# An antibody against von Willebrand factor A domain-containing protein 5A-like

The target was von Willebrand factor A domain-containing protein 5A-like, from Percomorphaceae.

Target sequence: MADECMEEEFSMPAKPKPQRDPLLELVSLQKASGCWELEPELAKTLSQTSQDLQDKRPSMANKEVWATIVALVWLHGLKADAKDEWELLVMKAATWLRSQNAAGLSECVEAANALLGCSVQKDALGL

Starting antibody Fv, numbered sequentially along each chain: VH: QVQLQESGAEVMKPGASVKISCKATGYTFTSFGMEWMKQRPGGGLEYIGEIDTGDGSTYYNEKFKGKATFTADTSSNTAYMQLSSLTSEDSAVYYCARGGYSEPYWGQGTTLTVSS VL: DIELTQSPATLSVTPGDSVSLSCRASQSVSDDLHWYQQKSHEPPRLLIKYASTSVSGIPSRFSGSGSGTDFTLSINSVETEDFGMYFCGQAQSLPITFGGGTKLEIK

The predicted pose of the binder on its target:
């Protein structure tokens, strides 16, 4: 009862909108196949505008490949301290990516790094 | 400043092969793909395909599979397109472009003339 | 392949006129539609990216609108340097495809 309520008990002068844990939200958006879709909810979860997320997609990547790479870069670059919580999602996503036989993955990783302010290596993603 | 410098004009005979170069300066070469386009006289643009200069993976428009081959040399920051088994249909201006047609960075074009 | 149909094929106008060029896609390309100008013996010049986003260094008389399948490039008060070819192109799905072009010429 006593370990995680503290942030909810600190009120602010204007009540902020509830913020879901972005990691839990990202988990909820992952498809059964292992990919993510390029949708407004993903952009919001990753603290990006829908326009930037859509406009930064490299031409060789379809929407699902791009969305999935962005999600993986976000996990590895911004959620490294919670790796135990997302490791299985990443394995499922990497399996899905390999099944797509996608070209342009280095370009996708670099574009995702630029979008998210990360420096994740393609090799770190298991690709 | 980002700049793409293509190799000079070529005059070739049918059946030969040609290699067009695109030297990139002003940015990290391996961070962006390189796209190739064809434009015949009086015609619109055709997308040939793209190479990921970071890992060498490629996409080819089905119309150009077997015709075009892309490579990249990261030590010289140069992308290459080889066209094989040339015919008069290959006479065109060929452009390289960084990151696709939606980017402002295109090469100056390489004119290829294939004549008997 | 997504087909892009540009109309009209040729547009004859007097400097100072305002014009609209049309590009229609055979299926949705969302906003992944871009406009280029091409002068003789030059590479294409990007005018508008992502349907309506301005490009640095392009005069403000050029603007774009539309999404999905129907797109328009507008030129307010055409100037003599604006005559030439105009292409649309899409990168929503591979292969990238271009329209056949609209020639803007002096009347």
């Amino acid at each position: 009862m006593a370990d995680e309520c503290m942030e909810e008990e600190f009120s602010m002068p204007a009540k902020p909108k509830p913020q879901r844990d972005p990691l839990l939200e990202l988990v909820s958006l992952q498809k059964a196949s292992g990919c993510w879709e390029l949708e407004p909810e993903l952009a919001k979860t990753l603290s990006q505008t829908s326009q930037d997320l859509q406009d930064k997609r490299p031409s060789m990547a379809n929407k699902e490949v791009w969305a999935t790479i962005v999600a993986l870069v976000w996990l590895h670059g911004l959620k490294a301290d919670a790796k135990d919580e997302w490791e299985l999602l990443v394995m499922k996503a990497a399996t899905w990516l390999r099944s797509q036989n996608a070209a342009g993955l280095s370009e996708c990783v670099e574009a995702a790094n630029a979008l998210l302010g990360c420096s994740v290596q393609k090799d770190a993603l298991g690709l | 400043q980002v700049q793409l410098q293509e190799s000079g004009a070529e005059v070739m005979k049918p059946g030969a092969s040609v290699k067009i170069s695109c030297k990139a300066t002003g940015y990290t070469f391996t961070s962006f793909g390189m796209e190739w386009m064809k434009q015949r006289p009086g015609g619109g643009l055709e997308y040939i395909g793209e190479i990921d200069t970071g890992d060498g993976s490629t996409y080819y428009n089905e119309k150009f599979k077997g015709k075009a081959t892309f490579t990249a040399d990261t030590s010289s920051n140069t992308a290459y397109m080889q066209l094989s088994s040339l015919t008069s249909e290959d006479s065109a201006v060929y452009y390289c472009a960084r990151g696709g047609y939606s980017e402002p960075y295109w090469g100056q074009g390489t004119t290829l003339t294939v004549s008997s | 392949d997504i087909e892009l149909t540009q109309s009209p094929a040729t547009l004859s106008v007097t400097p100072g006129d305002s014009v609209s060029l049309s590009c229609r896609a055979s299926q949705s390309v969302s906003d992944d539609l871009h406009w280029y100008q091409q002068k003789s013996h030059e590479p294409p010049r990007l005018l508008i990216k992502y349907a309506s986003t301005s490009v640095s260094g392009i005069p403000s008389r050029f603007s774009g609108s539309g999404s999905g399948t129907d797109f328009t490039l507008s030129i307010n008060s055409v100037e003599t340097e604006d005559f030439g070819m105009y292409f649309c192109g899409q990168a929503q799905s591979l292969p990238i495809t271009f329209g056949g072009g609209t020639k803007l010429e002096i009347k």

All structures and effects on binding described here were predicted by computer, not measured.

## The heavy-chain loops and the Glu107 region

The first mutant changed H:phenylalanine 32 to tyrosine and H:glycine 56 to aspartate, and it ranked higher than the starting design. (H: and L: mark the antibody's heavy and light chains; unprefixed residues belong to the target.) Either ring at H:32 only grazed Glu107, and neither residue at H:56 made a lasting contact. Nearby, H:Asp55 lost a hydrogen bond to Ser106. The contacts did not explain the gain, but this mutant became the parent, the design on which further changes were made.

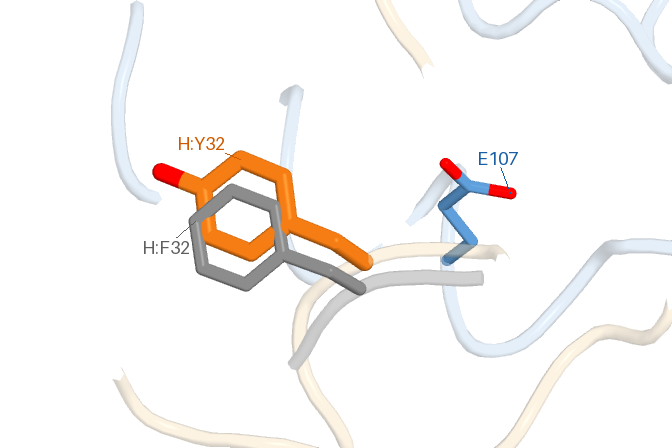
H:phenylalanine 32 to tyrosine beside Glu107, with the old side chain gray, the new one orange and the target blue. Dashes in these pictures mark polar contacts in a single prediction; a bond that most other predictions lack is treated as absent in the text.

Changing H:glutamate 35 to valine and H:serine 102 to proline left predicted binding about the same. Valine could not keep the glutamate's hydrogen bond to Ser59, and proline gave up the serine's faint contact with Asp55. H:Ser31 gained a hydrogen bond to Glu110, which may have offset these losses. The parent was kept.

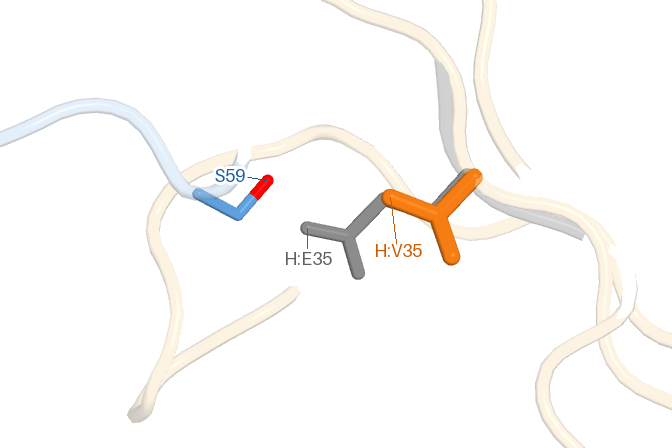
H:glutamate 35 to valine, shown with Ser59.

A mutant with H:glycine 33 to arginine and H:serine 102 to tyrosine ranked far lower and could not be placed reliably on the target. In the parent, the backbone of H:Gly33 hydrogen-bonded to Glu107, while H:Ser102 just reached Asp55. Arginine might seem a natural partner for glutamate, but so close a backbone approach probably left no room for it. The bulky tyrosine may also have contributed.

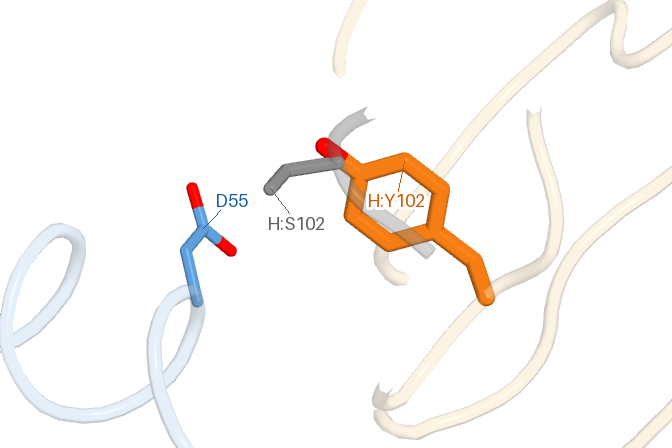
H:serine 102 to tyrosine near Asp55, with the mutant overlaid on the parent's pose.

Predicted binding was also far weaker with H:isoleucine 51 to tyrosine and H:serine 57 to tyrosine, and no dependable complex emerged. H:Ile51 had been at the fringe of Met60, whereas H:Ser57 had rested against Ala103 and hydrogen-bonded to the Gly104 backbone. A small hydroxyl side chain suits such a close approach to a loop, and the aromatic rings were plausibly too large.

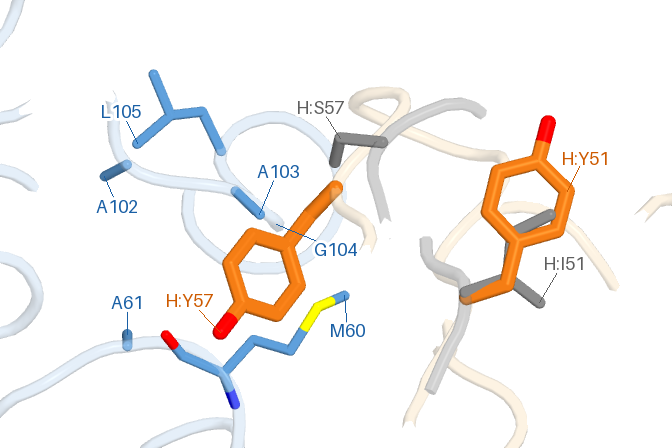
H:isoleucine 51 to tyrosine and H:serine 57 to tyrosine, overlaid on the parent's pose near Met60, Ala103 and Gly104.

## Contacts around Met60 and Ser106

The next mutant returned H:aspartate 56 to glycine and changed L:leucine 94 to isoleucine. It was predicted to bind far worse, with no well-defined pose. L:Leu94 had lain against Ser59 and Met60, and isoleucine, which branches nearer the backbone, may have fitted there less well. H:Asp56 had no persistent contact but could have influenced its loop's shape, so the cause remained open.

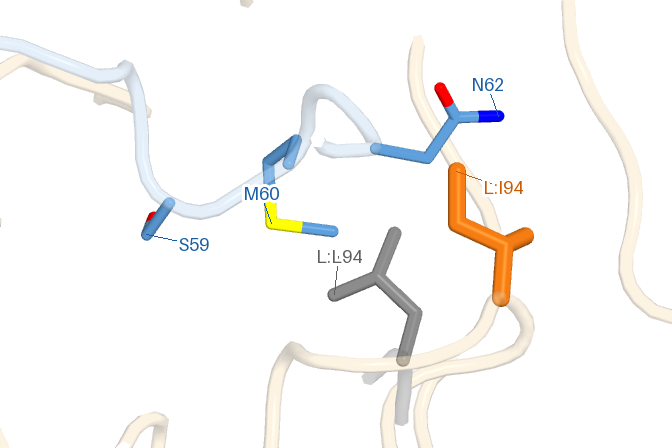
L:leucine 94 to isoleucine beside Ser59, Met60 and Asn62.

Combining H:aspartate 52 to tyrosine with L:lysine 49 to tryptophan gave a far lower rank and an unresolved binding mode. H:Asp52 had nestled against Gly104, Ser106 and Glu107 and hydrogen-bonded to the backbone from Leu105 to Glu107. A short carboxylate is well suited to the exposed amide groups at the start of a helix, an arrangement tyrosine was unlikely to reproduce. The framework residue L:Lys49 had only skimmed Asp55, although tryptophan there added bulk and removed a complementary charge.

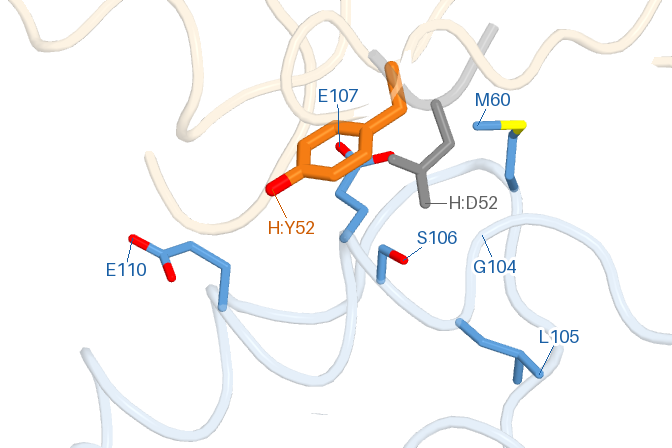
H:aspartate 52 to tyrosine, shown with Gly104, Leu105, Ser106 and Glu107.

Predicted binding fell sharply when H:threonine 30 to isoleucine, H:serine 57 to threonine and L:aspartate 32 to serine were combined, and the antibody's placement became uncertain. H:Thr30 had been marginal to Ser106 and Glu110. Threonine at H:57 kept a hydroxyl but added a methyl group near Ala103 and Gly104, while serine at L:32 removed the charge behind a salt bridge to Arg57. Crowding and the lost ion pair were both plausible causes.

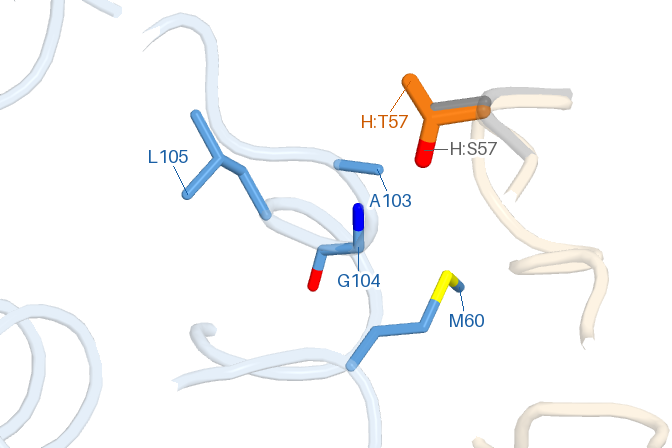
H:serine 57 to threonine near Ala103 and Gly104, with the mutant overlaid on the parent's pose.

## CDR-H3 and the Ser59 loop

With H:glycine 100 to isoleucine, H:serine 102 to proline and L:serine 30 to aspartate, the antibody was predicted to bind better. H:Ile100 reached lightly toward Asp55 and Ser59, where glycine had made no regular contact. H:Pro102 and L:Asp30 lost the serines' glancing contacts with Asp55 and Lys63, respectively. Elsewhere, L:Asp32 gained a salt bridge to Lys63, H:Glu50 moved its hydrogen bond from Ser59 to the Met60 backbone, and L:Tyr50 ceased to lean on Asp55. The benefit may have come from this resettling, and no single change could be credited. All three passed into the new parent.

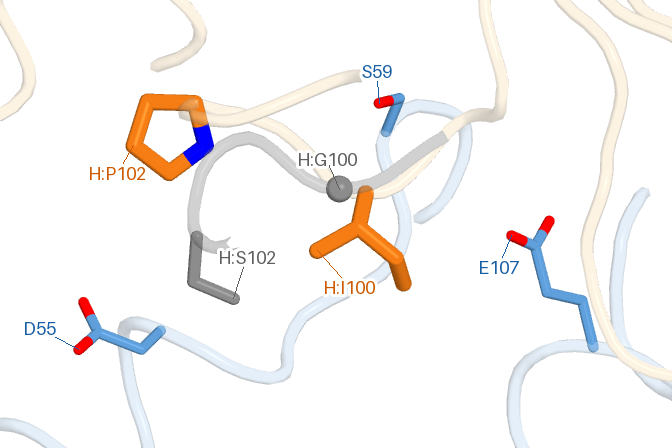
H:glycine 100 to isoleucine and H:serine 102 to proline, shown with Asp55, Ser59 and Glu107.

Changing H:glutamate 35 to histidine and H:glycine 99 to serine made predicted binding far weaker and left no credible pose. H:Glu35 had hydrogen-bonded to Ser59, and H:Gly99 had sat just within reach of Pro58, Ser59 and Glu107. Because the earlier valine mutant had tolerated losing that hydrogen bond, crowding by the histidine ring or the new serine seemed the likelier explanation.

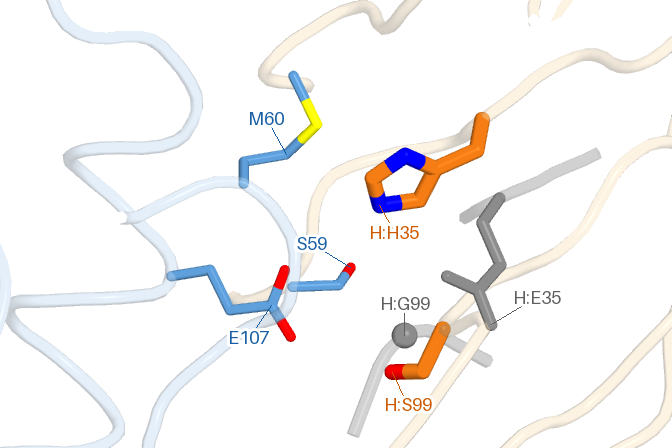
H:glutamate 35 to histidine and H:glycine 99 to serine, shown with Ser59, Met60 and Glu107.

A mutant pairing H:glutamate 35 to valine with H:proline 102 to serine ranked higher. Valine again kept only a trace of contact with Ser59, but H:Glu50 now lay against that serine and regained its hydrogen bond to it. Unlike proline, the restored H:Ser102 met Asp55 and hydrogen-bonded to its backbone, and H:Tyr101 gained a hydrogen bond to the Arg57 backbone. Valine had brought no net gain when paired with proline, so the advantage probably depended on its surroundings, including the more engaged CDR-H3. This mutant became the parent.

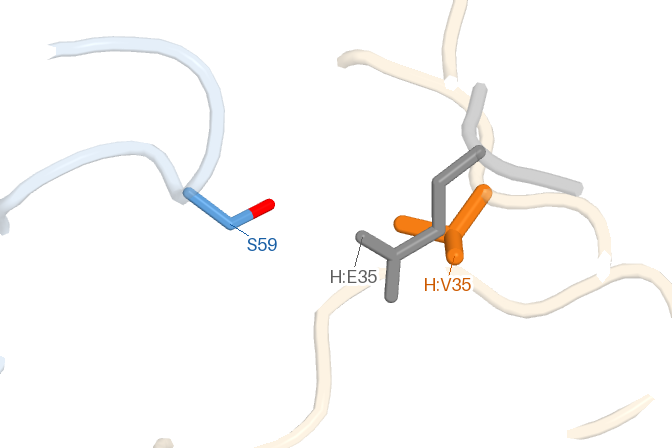
H:glutamate 35 to valine, shown with Ser59.

## The Leu105–Glu107 helix and the light-chain contacts

The changes H:aspartate 52 to methionine and L:tyrosine 50 to histidine lowered the rank greatly. Methionine still touched Glu107 but lost the aspartate's contacts with Gly104 and Ser106 and its hydrogen bonds to the Ser106 and Glu107 backbone. H:Asp55 shifted its hydrogen bond from the backbone of Ser106 to the side chain, while H:Ser31 and H:Glu50 fitted less closely against Glu110 and Ser59. L:His50 stayed against Gln54, trading the tyrosine's hydrogen bond to that backbone for one to Asp55. With the light chain partly compensated, loss of the carboxylate was the more likely cause.

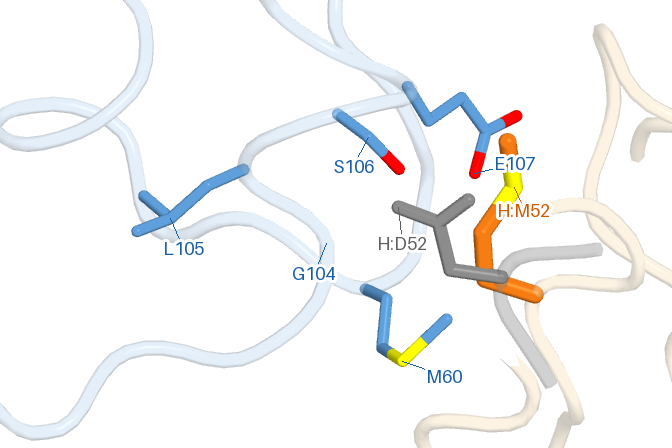
H:aspartate 52 to methionine, shown with Gly104, Leu105, Ser106 and Glu107.

The antibody was predicted to bind far worse with H:glycine 33 to histidine and L:aspartate 31 to threonine, and its orientation could not be established. L:Asp31 had merely brushed Gln54, whereas H:Gly33 had made the backbone hydrogen bond to Glu107. As with arginine, a lack of space at H:33 was a reasonable inference.

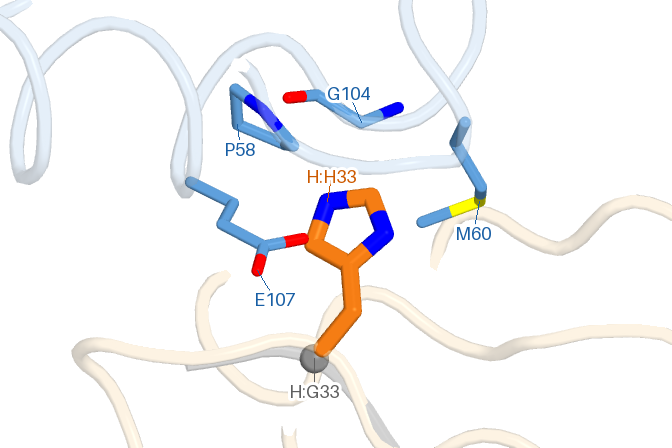
H:glycine 33 to histidine, overlaid on the parent's pose near Pro58, Met60, Gly104 and Glu107.

For H:glycine 33 to isoleucine together with H:serine 57 to aspartate, predicted binding was far weaker. The antibody adopted a different pose, in which neither new residue held a target contact. The bonds these positions had made to Glu107 and the Gly104 backbone were gone, consistent with both sites needing small residues.

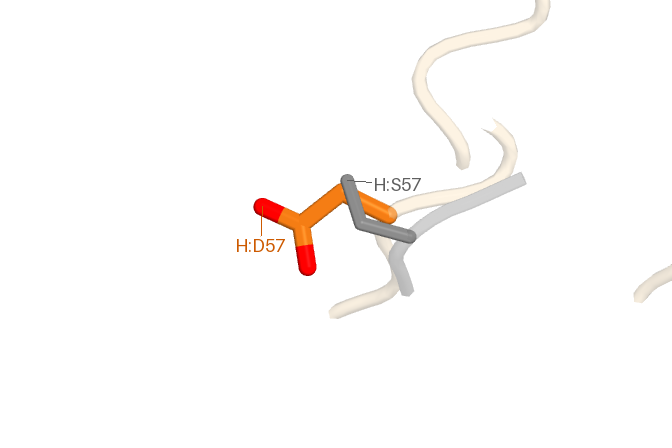
H:serine 57 to aspartate, with the parent overlaid on the mutant's pose and no target residue near enough to draw.

Changing L:leucine 94 to isoleucine and L:isoleucine 96 to phenylalanine produced a mutant that ranked lower. L:Ile94 preserved the contact with Met60, and L:Phe96 pressed against Ser59, which the isoleucine had scarcely reached. The contacts did not account for the decline. Both mutants carrying L:Ile94 had fallen behind their parents, although neither tested it alone.

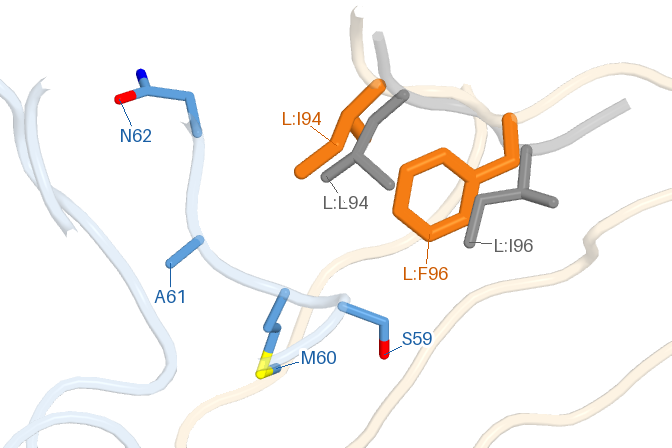
L:leucine 94 to isoleucine and L:isoleucine 96 to phenylalanine, shown with Ser59 and Met60.

## What the target favors

The best design overall was the mutant that paired H:Val35 with the restored H:Ser102. It also carried H:Tyr32, H:Asp56, H:Ile100 and L:Asp30, and it ranked far higher than the start, with a confidently modelled interface.

Final sequence: VH: QVQLQESGAEVMKPGASVKISCKATGYTFTSYGMVWMKQRPGGGLEYIGEIDTGDDSTYYNEKFKGKATFTADTSSNTAYMQLSSLTSEDSAVYYCARGIYSEPYWGQGTTLTVSS VL: DIELTQSPATLSVTPGDSVSLSCRASQSVDDDLHWYQQKSHEPPRLLIKYASTSVSGIPSRFSGSGSGTDFTLSINSVETEDFGMYFCGQAQSLPITFGGGTKLEIK

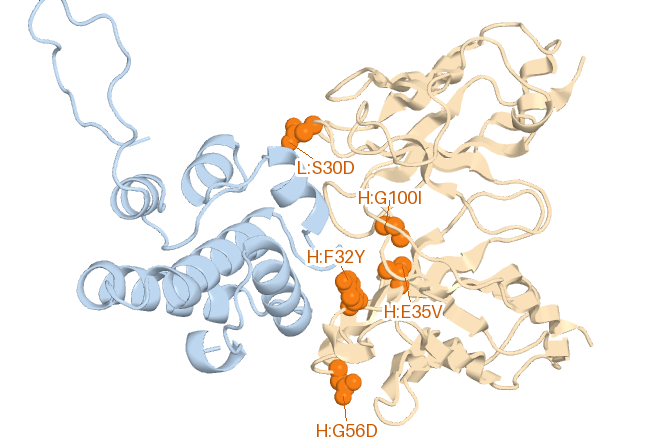
The final complex, with the target pale blue, the antibody pale orange and side chains that differ from the start as orange spheres.

The predictions favored small, closely fitted residues against the target's Ala103–Glu107 stretch: glycine at H:33, aspartate at H:52 and serine at H:57. Every mutant that replaced one of these ranked far lower, though always with other changes present. Beside them, H:Ser31 hydrogen-bonded to Glu110 and H:Asp55 paired with Lys122.

Along Gln54–Lys63, the favored design offered hydrogen-bonding groups to the target's backbone through H:Tyr101, H:Ser102, L:Tyr50 and the main chain of L:Ala91. It matched Arg57 and Lys63 with the acidic L:Asp32, and Asp55 with the basic L:Lys49. Met60 was covered by H:Tyr59 and L:Leu94, and H:Glu50 served Ser59, leaving H:35 free to be a small hydrophobic residue.

The predictions argued against adding bulk at the close approaches, removing the H:52 carboxylate, or assuming that a conservative swap or an extra contact would help. They favored keeping these anchors intact and adjusting the positions around them.